A nanobody against Bacillus subtilis frataxin

The binder covers a helical face of frataxin, the intracellular iron chaperone of Bacillus subtilis, together with the loops and strands beside it. The helix offers hydrophobic side chains set among charged ones, while the neighbouring surface is mostly polar. Every structure and every effect on binding described here is computed rather than measured.

Target sequence: MDVFSEYLAGIADPFHRERTEEVLTWIKNKYPNLHTEIKWNQPMFTDHGTFIIGFSVSKKHLAVAPEKVTIAHVEDDIVKAGYDYTEQLIRIPWNGPVDYTLLEKMIEFNILDKADCSTFWRK

Starting nanobody sequence: QLQLVESGGGLVQAGGSMRLSCAASGFTENNIVGWHRQAPGKQRELVAKIFREFTIYDDSVKGRFTISRDNTKNTVYLQMNSLKVEDTAVYYCAADLTTPFYRIRYWGQGTQVTVSS

Numbering is sequential along each chain, with no antibody scheme applied. In the starting model, binder Ile32 in CDR1 and Lys49, Phe51, Phe54 and Ile56 in CDR2 cover the target helix from Glu108 to Asp113. Binder Asn30 and Arg52 meet the target stretch from Lys30 to Pro32, and CDR3 reaches target His35, Asp47 to Gly49, Ala115 and Asp116. Each trial mutates the best binder so far, called the incumbent, and is compared with it.

Trial 1 changes isoleucine 50 to methionine, phenylalanine 54 to tryptophan and proline 100 to threonine: probably a neutral change, by prediction. In CDR2, residue 50 only grazes target Leu112 either way, while Trp54 keeps target Glu108 and trades Phe109 for His73 and Lys105. In CDR3, Thr100 stays against target His35 but loses the backbone hydrogen bond to Gly49. Gains and losses may offset one another, and the starting design remains the incumbent.

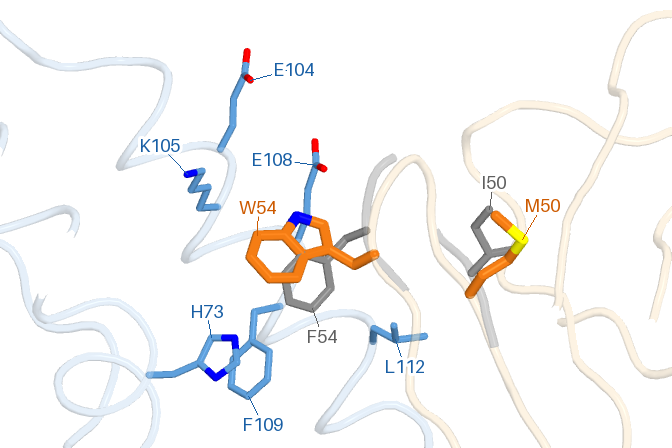
Phenylalanine 54 to tryptophan and isoleucine 50 to methionine near target His73, Lys105, Glu108, Phe109 and Leu112, with old side chains gray, new ones orange and target residues blue. In every panel, a dashed line is a polar contact in that particular model; the discussion ignores those that don't recur across predictions.

In trial 2, proline 100 to glycine may make the binder slightly more potent, the prediction suggests. Proline rests on target His35 and bonds through its backbone to Gly49; glycine instead makes a backbone hydrogen bond with target His48. Removing the rigid ring plausibly lets CDR3 settle more comfortably. Gly100 is carried forward.

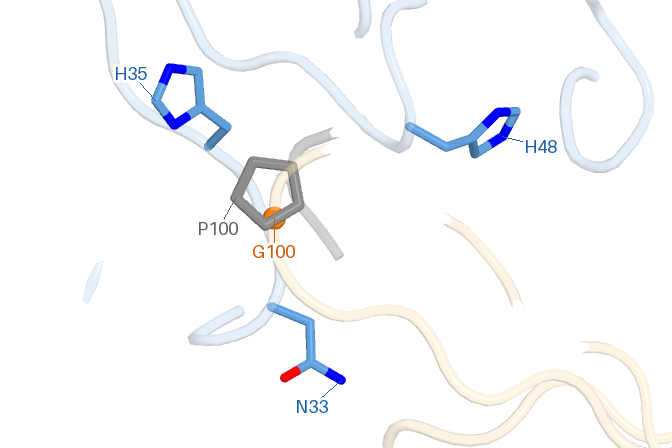
Proline 100 to glycine, with target Asn33, His35 and His48.

Trial 3 takes phenylalanine 51 to glutamine and tyrosine 102 to leucine, which according to the model greatly decreases binding. The Phe51 ring lies against target Tyr31, Glu108, Ile111 and Leu112, whereas polar glutamine hardly engages this patch, and the whole binder shifts. In CDR3, residue 102 loses only a faint contact with target His48. Lost hydrophobic packing at 51 is the likelier cause, though neither mutation is tested alone. Both are dropped.

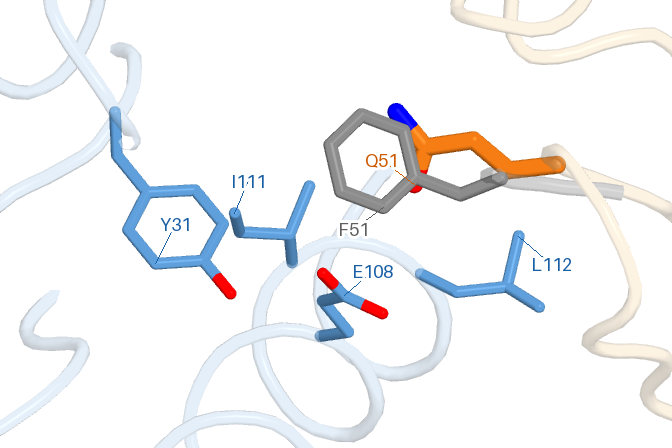
Phenylalanine 51 to glutamine, with target Tyr31, Glu108, Ile111 and Leu112.

Trial 4 combines asparagine 30 to histidine, phenylalanine 54 to methionine and arginine 103 to lysine: probably a better binder, as computed. His30 keeps the contact with target Pro32. Where the incumbent's Phe54 reaches only target Glu108, Met54 spreads over Lys105, Glu108, Phe109 and Leu112, suggesting that a flexible chain follows the helix better than a ring. Lys103 in CDR3 retains target His48 and the hydrogen bond to the Ala115 backbone, but lacks the Asp116 salt bridge in this model. The gain belongs to the group, and all three mutations are kept.

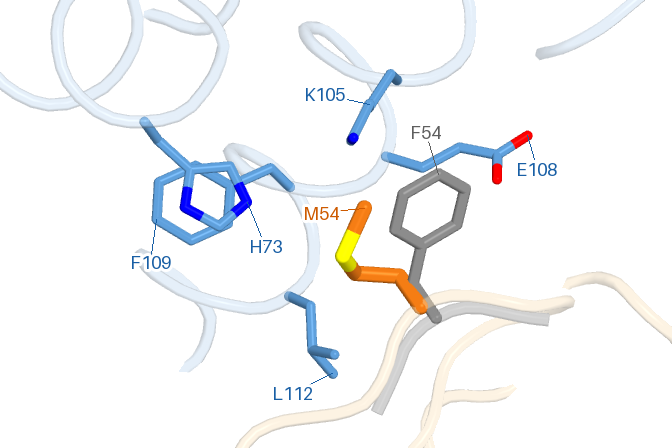
Phenylalanine 54 to methionine, with target Lys105, Glu108, Phe109 and Leu112.

In trial 5, phenylalanine 101 to asparagine may leave predicted potency about where it is. Both side chains at this CDR3 position lie on target His35, so that contact apparently needs no aromatic ring. Nearby hydrogen bonds to the target backbone disappear while new packing forms on target Lys30 and Asn33. The incumbent keeps Phe101.

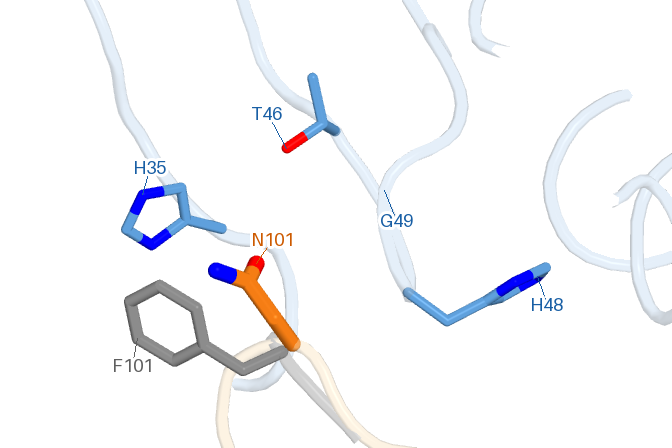
Phenylalanine 101 to asparagine, with target His35, Thr46, His48 and Gly49.

According to the model, trial 6, lysine 103 to leucine, leaves binding essentially unaffected. Leucine preserves the contact with target His48 and the hydrogen bond to Ala115, and adds packing on that alanine. Since its side chain cannot form hydrogen bonds, the bond must come from the binder's backbone. A positive charge seems dispensable here, but Lys103 stays.

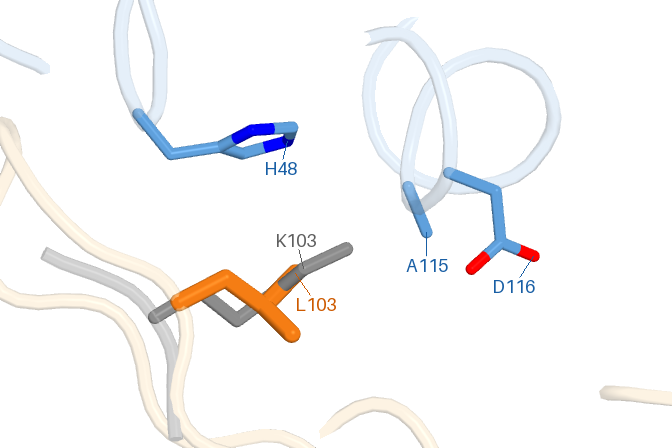
Lysine 103 to leucine, with target His48, Ala115 and Asp116.

Trial 7 returns lysine 103 to arginine: probably neutral for computed binding. Arginine adds packing on target Ala115 and Asp116 and a salt bridge to the latter. The cost of taking charged groups out of water may cancel the attraction. The incumbent stands, and the result suggests that the gain in trial 4 comes from position 30, position 54 or both.

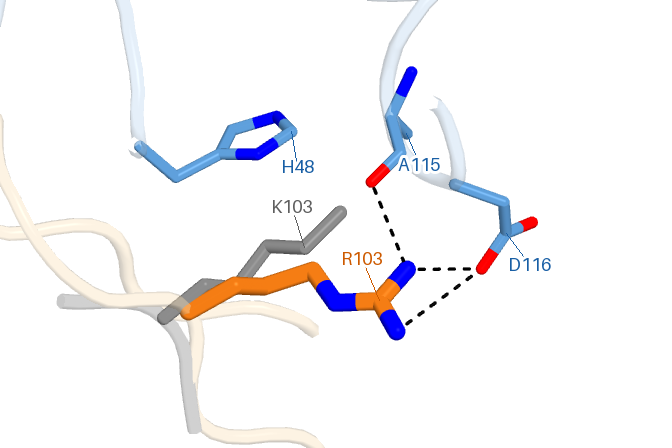
Lysine 103 to arginine, with target His48, Ala115 and Asp116.

In trial 8, glycine 100 to arginine is expected to give a binder about as potent as the incumbent. Glycine's backbone hydrogen bonds with target Asn33 and His48 give way to packing on His35. The loop appears able to exchange one kind of contact for another at little cost. Gly100 remains.

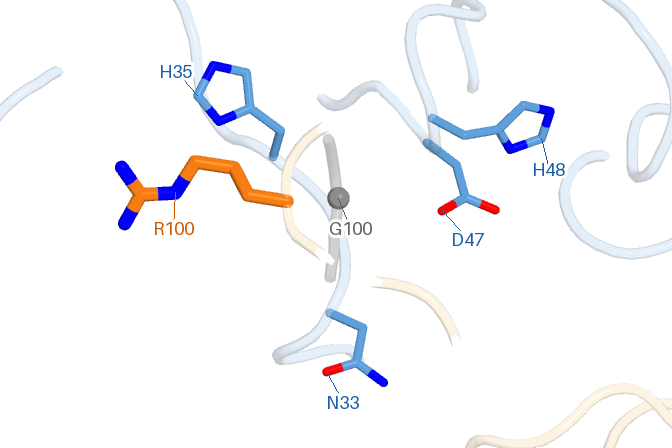
Glycine 100 to arginine, with target Asn33, His35, Asp47 and His48.

Trial 9 changes methionine 54 to histidine, glycine 100 to asparagine and tyrosine 102 to leucine, and modelled binding decreases. His54 gains a hydrogen bond to target Glu108 but leaves the hydrophobic Phe109 and Leu112. Neither Asn100 nor Leu102 of the binder holds a lasting contact. Poorer coverage of the helix is a plausible cause, although the CDR3 losses may also count. None is carried forward.

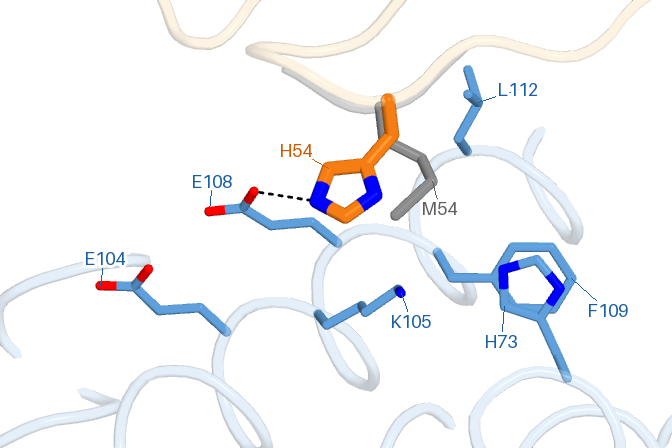
Methionine 54 to histidine, with target Lys105, Glu108, Phe109 and Leu112.

Trial 10 pairs isoleucine 32 to valine with isoleucine 56 to methionine: probably a slightly better binder, by prediction. The smaller Val32 keeps target Leu112 and releases Ile111, while Met56 covers the same target Phe109, Leu112 and Asp113 as its predecessor. The backbone of binder His30 gains a hydrogen bond to target Asn33, and binder Gly100 loses its backbone bonds. These contacts do not clearly explain the gain. Both mutations enter the incumbent.

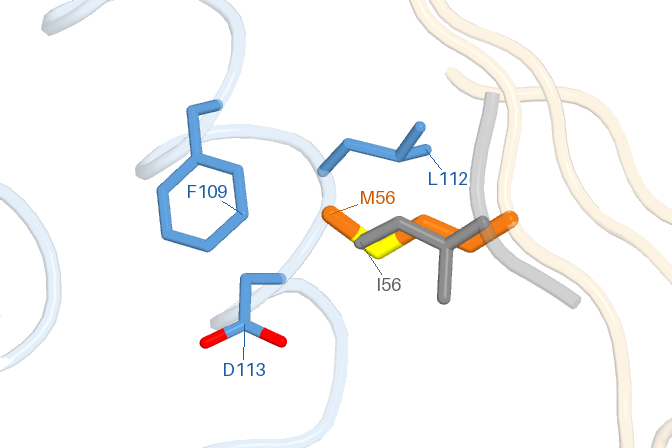
Isoleucine 56 to methionine, with target Phe109, Leu112 and Asp113.

In trial 11, arginine 52 to leucine, glutamate 53 to asparagine and lysine 103 to serine may together lower predicted potency. Leu52 removes a positive charge close to target Lys30 and still meets Tyr31 and Glu108, while binder residue 53 remains marginal. Ser103 loses the hydrogen bond to target Ala115 and the Asp116 salt bridge that lysine makes in this incumbent, and binder Met54 slips off target Glu108. Any relief from repulsion seems outweighed, and the set is dropped.

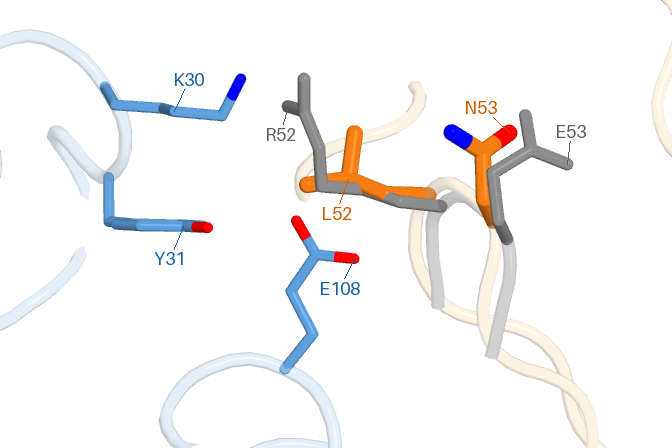
Arginine 52 to leucine and glutamate 53 to asparagine, with target Lys30, Tyr31 and Glu108.

According to the model, trial 12, threonine 98 to lysine, decreases binding. This CDR3 threonine forms a hydrogen bond with target Asp47. The longer lysine bonds instead to target Asn33 and His35, and binder Lys103 loses its salt bridge with target Asp116. The new contacts apparently do not repay those displaced, so Thr98 stays.

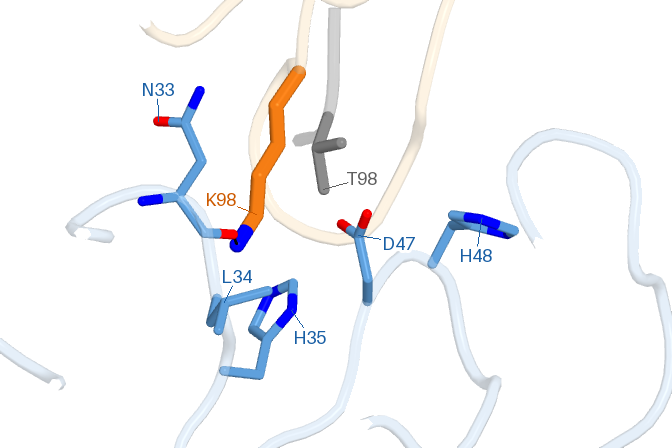
Threonine 98 to lysine, with target Asn33, His35 and Asp47.

Trial 13 combines histidine 30 to tyrosine, phenylalanine 101 to aspartate and lysine 103 to arginine: probably a worse binder, as computed. Tyr30 keeps target Pro32 but loses the hydrogen bond to Asn33, Asp101 only brushes target His35, and binder Val32 parts from target Leu112. Arg103 reproduces the contacts of lysine and is neutral alone in trial 7, so suspicion falls on the other two mutations. The incumbent is unchanged.

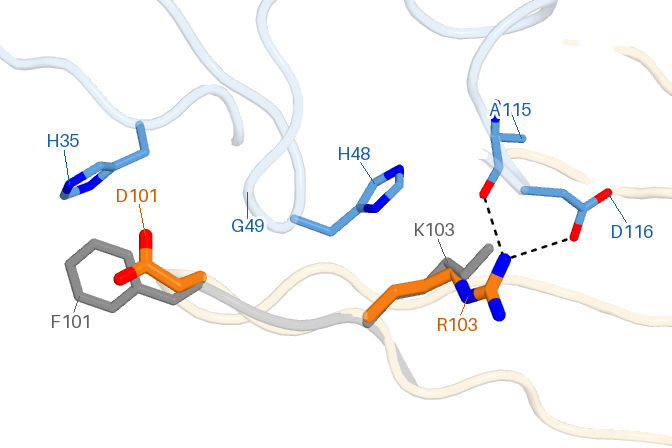
Lysine 103 to arginine and phenylalanine 101 to aspartate, with target His35, His48, Ala115 and Asp116.

In trial 14, methionine 56 to tyrosine is expected to make the binder less potent. Methionine lies across target Phe109, Leu112 and Asp113, whereas tyrosine merely skims Leu112, and binder Val32 also loses that leucine. The bulky, rigid ring probably cannot fit where isoleucine and methionine both do. Met56 is retained.

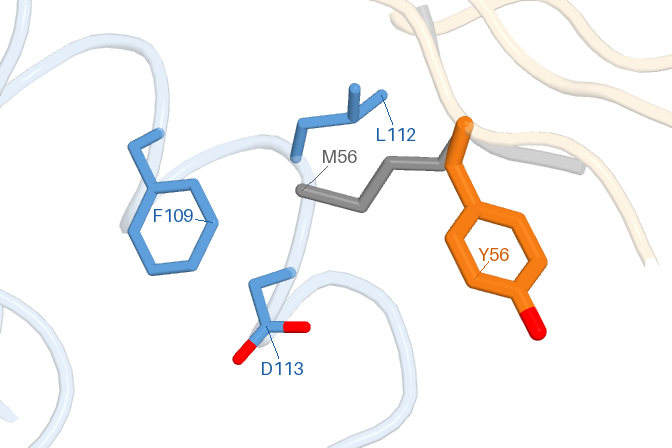
Methionine 56 to tyrosine, with target Phe109, Leu112 and Asp113.

Trial 15, tyrosine 102 to threonine, leaves modelled binding about the same. Either residue makes only glancing contact with target His48, which fits a peripheral position. The salt bridge from binder Lys103 to target Asp116 and the hydrogen bond from binder His30 to target Asn33 both vanish without evident cost. Tyr102 stays.

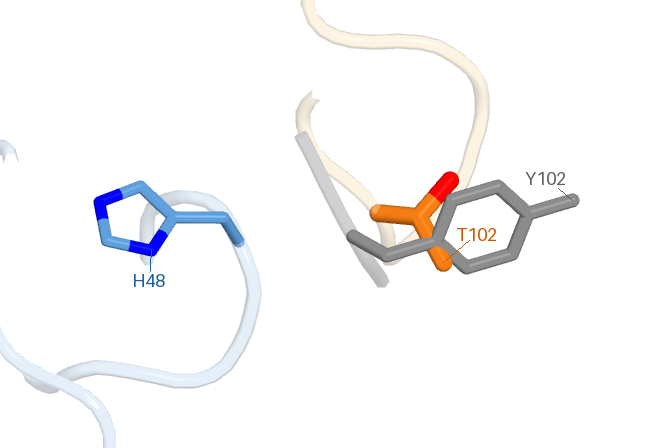
Tyrosine 102 to threonine, with target His48.

The best design overall is that of trial 10, which differs from the start by His30, Val32, Met54, Met56, Gly100 and Lys103. It is predicted to bind far better than the starting nanobody, and its interface is modelled with confidence.

Final sequence: QLQLVESGGGLVQAGGSMRLSCAASGFTEHNVVGWHRQAPGKQRELVAKIFREMTMYDDSVKGRFTISRDNTKNTVYLQMNSLKVEDTAVYYCAADLTTGFYKIRYWGQGTQVTVSS

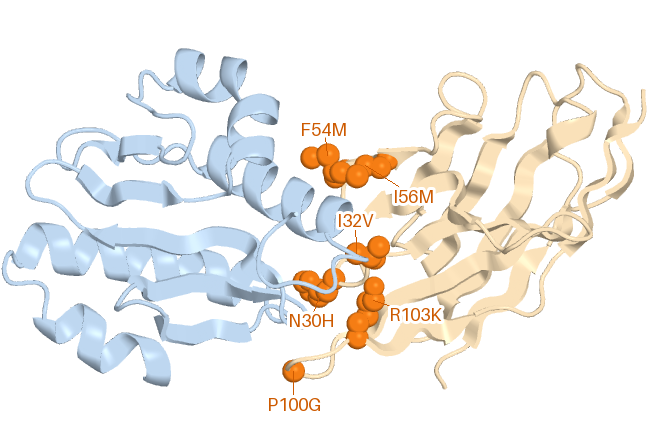
The whole final complex, with the target pale blue, the binder pale orange and the side chains that differ from the start as orange spheres.

The predictions favor, above all, close hydrophobic coverage of the target helix around Phe109, Ile111 and Leu112. On the binder, that means an aromatic ring at 51, flexible methionines at 54 and 56, and a small aliphatic residue at 32, although most of this evidence comes from grouped mutations. Binder Lys49, bonded to the target Leu112 backbone, and binder Arg105, paired with target Asp116, also belong to the interface but are untested.

On the polar side, the predictions favor a short hydrogen-bonding residue at binder position 98, facing target Asp47. Binder positions 100 to 103 each tolerate quite different side chains, and a salt bridge from 103 brings no predicted advantage. The clearest things to avoid are tyrosine at 56 and lysine at 98. Polar replacements at 51 or 54, aspartate at 101 alongside tyrosine at 30, and the joint removal of the charges at 52, 53 and 103 also deserve caution, since each appears in a combination predicted to bind worse.